Designing a minibinder against CheX

Our target is the CheY-P phosphatase CheX from Rubripirellula obstinata: MTLCIDTETTVIDSIDESIREVFEMMADAVLVREGERCRVTNNQYKIDAATNGISVVMGLTGGLKGSVSLSMSDEAAMRWATALIDHQASEIDETVLDAIGELGNMVVGGAKRRLSDFALKMSLPSVIRVGVDGIAFPQSGSSIAVGYQYAGSTITVLTALQAHC

Our starting point is this 77-residue minibinder: PVNIEIYTRDGANEDTVPALIEFLLKFFENIPPGEKITVKFKSGNETVTFDAKKNDDDDDALFFLLLLSGDLEELFQ

Predicted complex (target, then binder):
Amino acid sequence: MTLCIDTETTVIDSIDESIREVFEMMADAVLVREGERCRVTNNQYKIDAATNGISVVMGLTGGLKGSVSLSMSDEAAMRWATALIDHQASEIDETVLDAIGELGNMVVGGAKRRLSDFALKMSLPSVIRVGVDGIAFPQSGSSIAVGYQYAGSTITVLTALQAHC
Amino acid sequence: PVNIEIYTRDGANEDTVPALIEFLLKFFENIPPGEKITVKFKSGNETVTFDAKKNDDDDDALFFLLLLSGDLEELFQ
Repeated sequence: MTLCIDTETTVIDSIDESIREVFEMMADAVLVREGERCRVTNNQYKIDAATNGISVVMGLTGGLKGSVSLSMSDEAAMRWATALIDHQASEIDETVLDAIGELGNMVVGGAKRRLSDFALKMSLPSVIRVGVDGIAFPQSGSSIAVGYQYAGSTITVLTALQAHC
Repeated sequence: PVNIEIYTRDGANEDTVPALIEFLLKFFENIPPGEKITVKFKSGNETVTFDAKKNDDDDDALFFLLLLSGDLEELFQ
């Protein structure tokens, strides 16, 4: 029991360190944690196109198996693209979505480096845009949700690991 | 109506397509009956669009048949 919890905590902490570093380095931004870590199931985390309809999802394999996703608003995604590559957009376009793909690569890649004992392999990022309110975000198994304030809204990181005990 | 747009880079690793298929199947399970569904897949310059209507019996079957046609696999190759 404690060993599985220690692994999950280690992964979540590694992602937390990575996302803070990425935003500091690439966007000159200090992310502010919102609330506590929350364990969620598939039907407890909702995507709302007005507040968090942009997601990047990456799979993990190797010494552990799971997925990591980052969900955010259109405004947060556009602000990130401005910070990363000086791209000014008034609506989501392919350049913004490419920048969100790179955000996924940097955050998960940074976490992977911090988790070298697991010899992880990560998938290419899939950037997903949803135009519907209130649909449950699909995930494998239980997830831990962590929120970060950016650009006036929340970026939510969902981490789902397969249970290995 | 539900509109889902999925963007990925040209060239996929061995985990990309299976992860997307699993994600989409779970997504469609959560869609209420009677909804119209549009899924757009973009990879580089290629775009594939699936249109369907969720009903009680066979929306998942129709979507599954389109995936079995292999069009999704070609898009990400």

The site centers on an exposed strand of the target, around V127 to R129, with which the binder's first strand pairs backbone to backbone. The binder's first helix lies over the neighboring sheet and the loop around target P138, while the target helix carrying D98 and E102 flanks the other side. Nobody has measured binding here; every structure and effect comes from a prediction. Each step mutates the binder and is compared with the parent sequence, meaning the best design so far.

We begin with P1→Q/A19→F, which is predicted to tighten the binder's hold. Position 1, at the tip of the first strand, gives up only a glancing contact. In the first helix, alanine 19 had no steady partner, whereas phenylalanine settles against the target's V57, M58, G59 and S67. A flat ring suits the space over a glycine in a sheet, so it is the likelier contributor. We keep both mutations.

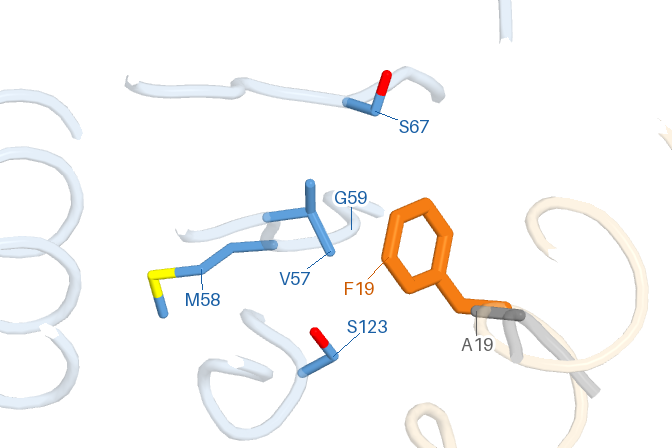
A19→F beside target V57, M58, G59 and S67, with the old side chain gray, the new one orange and target residues blue. Here and below, any dashes link polar atoms that lie close in one sampled model; the description keeps to bonds found in a majority of the models.

Next comes I6→M/D10→W, and predicted binding goes down. Methionine meets target I128 as isoleucine did. The tryptophan, in the loop after the first strand, reaches target G101, L124 and P125 and hydrogen-bonds to E102, but binder N13 loses its packing on target S123 and L124. The added bulk may disturb the loop. The parent stays.

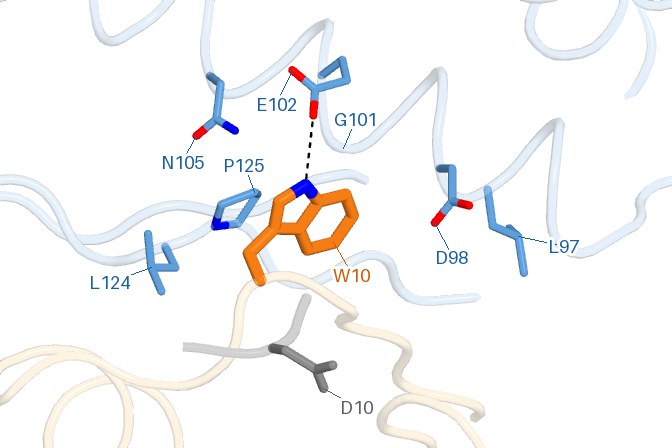
D10→W with target G101, E102, L124 and P125.

Swapped into the parent sequence, N3→Q/N13→S/T16→W is expected to impair binding. Position 3 keeps its backbone bond to target G131, but serine 13 lets go of the target's M122 to L124. Tryptophan 16, in the first helix, trades threonine's hydrogen bond to the target's L124 backbone for packing on G59 and S123. Those lost polar contacts may be the cost, and we set the variant aside.

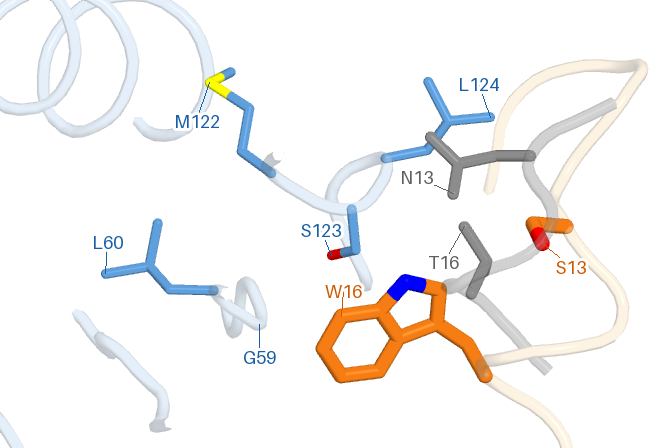
T16→W and N13→S near target G59, M122, S123 and L124.

The binder bearing E5→Q/I6→K/Y7→N falls far short of the parent in the model, which can no longer place it reliably. In the parent, these strand residues form a salt bridge with target R129, rest on I128, and cover L97 and D98. Removing a charge and the nonpolar surface together plausibly undermines the strand pairing.

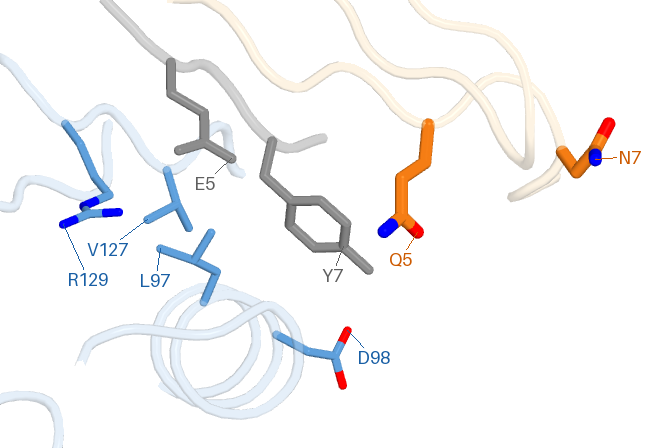
Y7→N and E5→Q, laid onto the earlier pose, with target L97, D98, V127 and R129.

E5→D/L20→N/F27→M leaves the predicted hold looser. The shorter aspartate keeps the backbone bond to target R129 but not the salt bridge. In the first helix, asparagine 20 only skims the target, as leucine did, and methionine 27 gives up the ring's contacts with target I47 and I135 while reaching I128. We cannot separate these effects, and none of the mutations is kept.

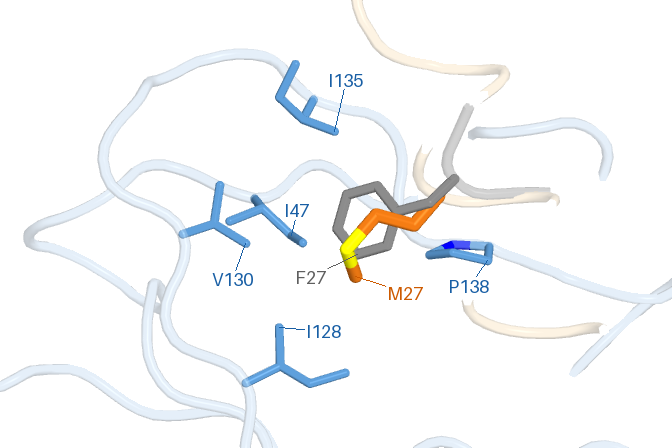
F27→M among target I47, I128, V130, I135 and P138.

With E22→R/N30→R, both in the first helix, computed binding is down. Glutamate 22 was just within reach of target K65; arginine, with the same charge as lysine, finds no steady partner. Arginine 30 exchanges a hydrogen bond to the target's A136 backbone for one to N43, and binder Y7 loses its bond to target D98. Added positive charge may fit poorly here, so the parent stands.

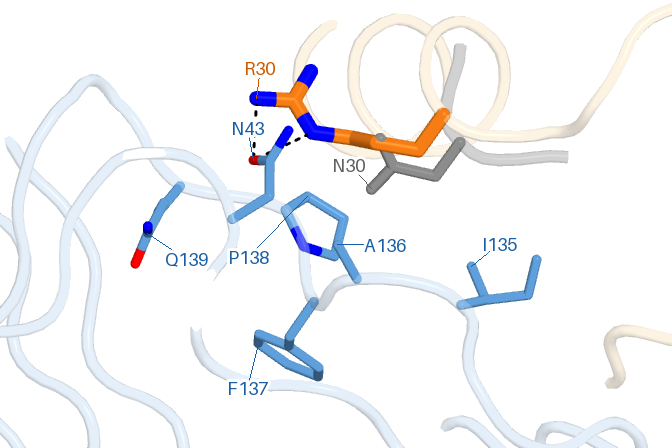
N30→R near target N43, A136 and P138.

Introducing N3→D/L20→Y/F23→Y is predicted to impair binding severely, and no dependable pose emerges. Binder F23 had nestled among the target's V57, I128, F137 and P138. A hydroxyl could be costly in that greasy pocket, though crowding at position 20 or the new charge on the strand could also be responsible.

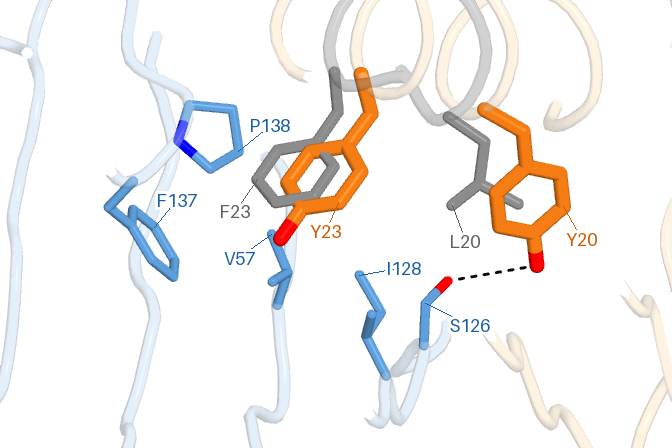
F23→Y and L20→Y with target V57, S126, I128, F137 and P138.

The binder bearing T8→H/A12→L/N13→D is predicted to outperform the parent. At the end of the first strand, histidine preserves threonine's hydrogen bond to target S126 and now packs against that residue instead of L124. In the loop, leucine 12 brushes target L124, and aspartate 13 stays on it while losing the bond to M122. Binder Y7 gains packing on target V127, so this whole segment may sit better. All three mutations carry forward.

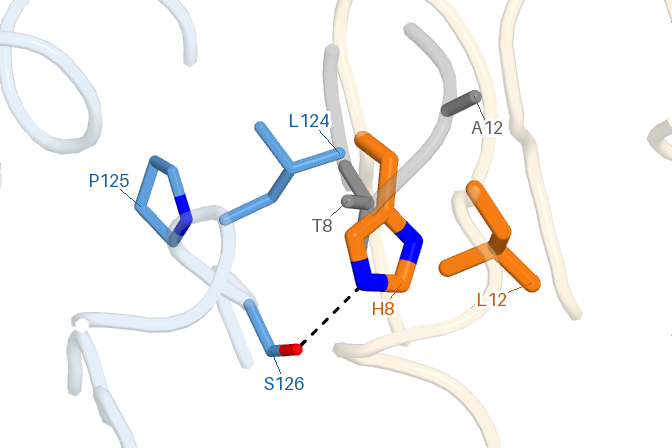
T8→H and A12→L beside target L124, P125 and S126.

G11→I/F19→L/E35→Y leaves the modelled hold much looser. Loop position 11 still only grazes target L124, and position 35, in the second strand, has no steady contact either way. Leucine 19 retains target M58 and G59 but loses V57 and S67. That suggests the ring's breadth matters, although replacing a loop glycine could also strain the binder. We keep the parent.

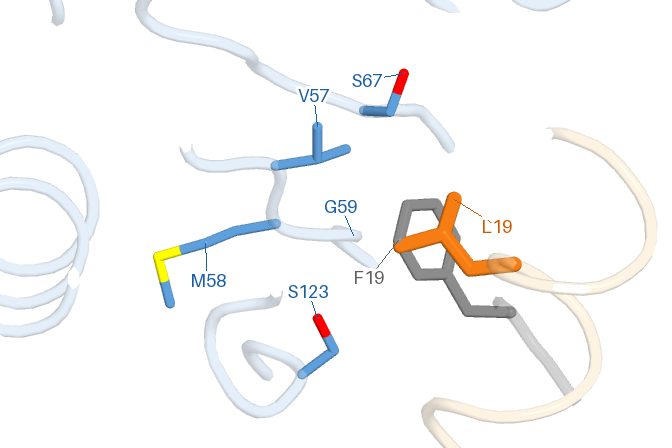
F19→L over target V57, M58, G59 and S67.

For N30→S/K42→Q/A61→S, predicted binding is about flat. Position 30 stays marginal, and position 61, in the second helix, makes no steady contact. Glutamine 42, in the second strand, loses lysine's salt bridge to target E94, which therefore seems dispensable. The parent is unchanged.

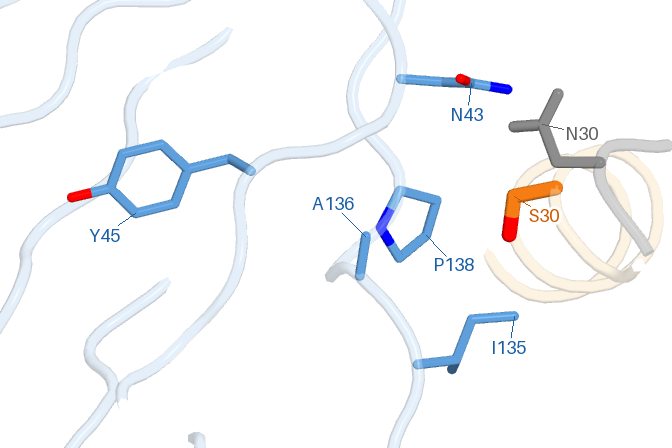
N30→S near target N43, I135 and A136.

Placed in the parent sequence, E5→D/I31→M is expected to boost binding. Glutamate 5 has by now lost its salt bridge, and aspartate maintains the same backbone bond to target R129. Loop position 31 has no steady contact before or after. Binder I4 and F27 pick up target I135 and A136, respectively, but the mutated residues' own contacts do not explain the gain. We keep both, although E5→D earlier belonged to a losing combination.

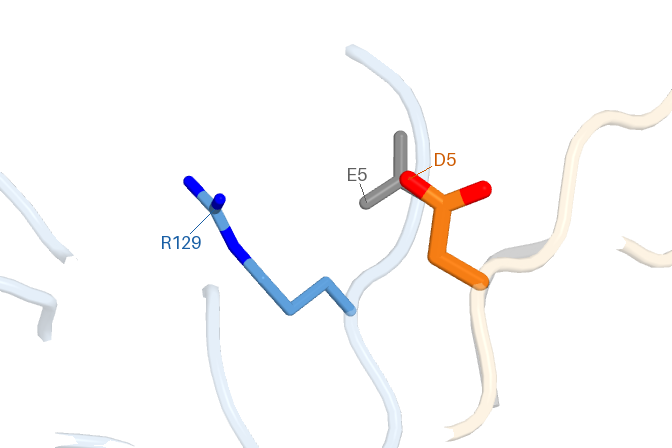
E5→D beside target R129.

The binder bearing Y7→F/R9→Y/L20→Q does far worse than the parent in the prediction. Phenylalanine 7 loses the hydrogen bond to target D98, the backbone bond to V127, and packing on E94 and L97. Tyrosine 9, in the loop, replaces a salt bridge to target E102 with hydrogen bonds to E102 and N105, and glutamine 20 bonds to target S126. The new bonds apparently cannot compensate, and the variant is dropped.

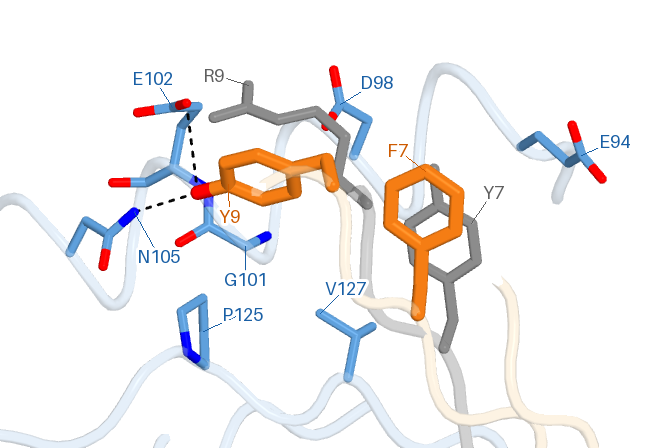
Y7→F and R9→Y with target E94, D98, E102, N105 and V127.

R9→K/D15→Q leaves the predicted hold about as it was. Lysine still lies on target D98 but misses the salt bridge to E102. Glutamine 15, early in the first helix, gives up the salt bridge to target K121 for light contacts nearby. Neither bridge looks essential, and the parent remains.

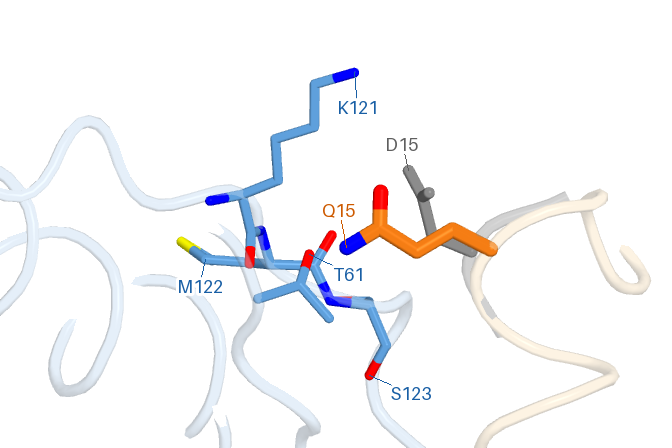
D15→Q near target T61, K121, M122 and S123.

With D15→Q/K26→D/E46→K, computed binding goes up. Glutamine 15 again touches lightly, and position 46, in the third strand, has no steady contact. In the first helix, lysine 26 had rested on target P138 and bonded to S140. Aspartate lies against Q139 and S140, bonding to both the backbone and side chain of S140. A short carboxylate suits such a loop, making it the likeliest contributor. All three are retained.

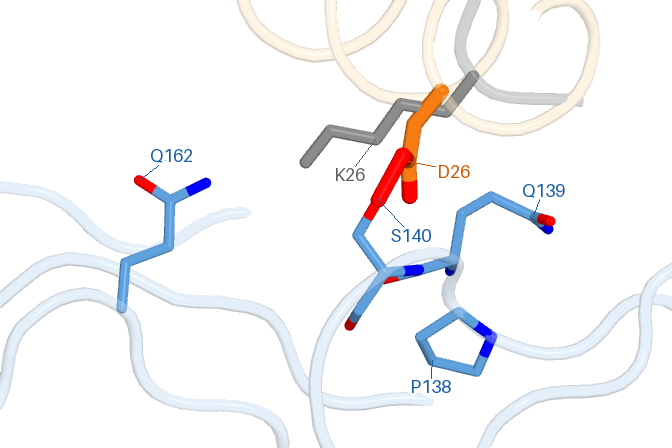
K26→D with target P138, Q139 and S140.

Swapping in L12→M/F19→Y is predicted to impair binding sharply. Methionine 12 loses a faint contact with target L124. Tyrosine 19 leaves target V57, M58 and S67 for T61 and G66 and bonds to the L60 backbone. The whole binder shifts, and its D26 loses the bond to the target's S140 backbone. Satisfying the hydroxyl may pull the helix out of place, and we keep the parent.

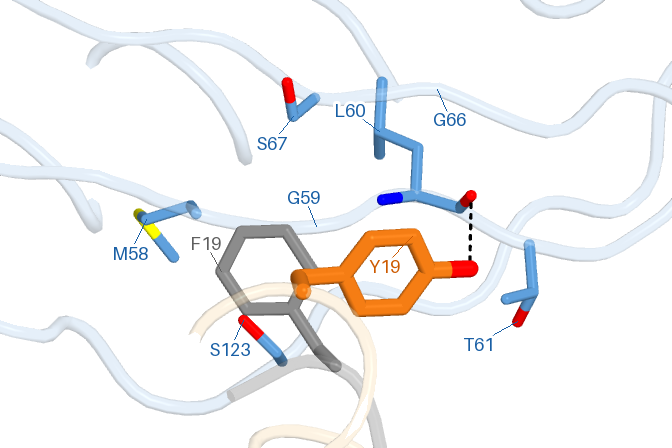
F19→Y among target M58, G59, L60, T61, G66 and S67.

The best design is thus the one completed by D15→Q/K26→D/E46→K, with a confidently modelled interface and far better predicted binding than the start: QVNIDIYHRDGLDEQTVPFLIEFLLDFFENMPPGEKITVKFKSGNKTVTFDAKKNDDDDDALFFLLLLSGDLEELFQ

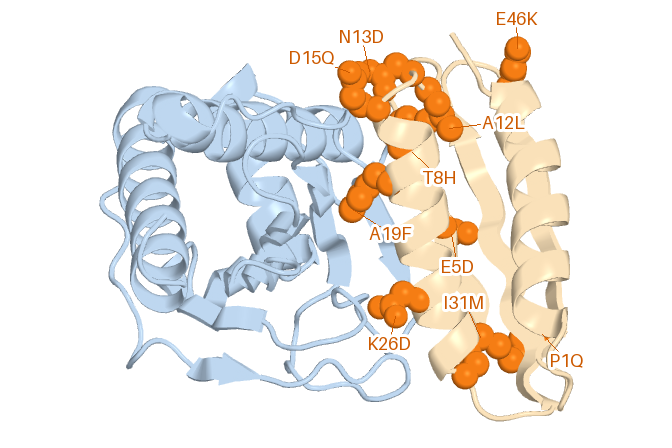
The final complex, with the target pale blue, the binder pale orange and side chains that differ from the start as orange spheres.

So what does CheX want? With the caution that mutations always came in groups, the predictions favor a strand that pairs through binder positions 3, 5 and 7 with target G131, R129 and V127. Along it, they favor isoleucine at 6 against target I128, tyrosine at 7 bonding to D98, and histidine at 8 on S126.

In the helix, they favor phenylalanine at 19 over target G59 and at 23 against V57 and I128. Around these sit threonine 16 bonding to the target's L124 backbone, glutamate 22 facing K65, and aspartate 26 holding S140. Binder F27, M31 and P32 finish the interface against target Y45.

The salt bridges from binder positions 9, 15 and 42 appear optional. The predictions caution against tryptophan at 10 or 16, against replacing Y7 or L20, and against shrinking F19 or adding a hydroxyl at 19 or 23.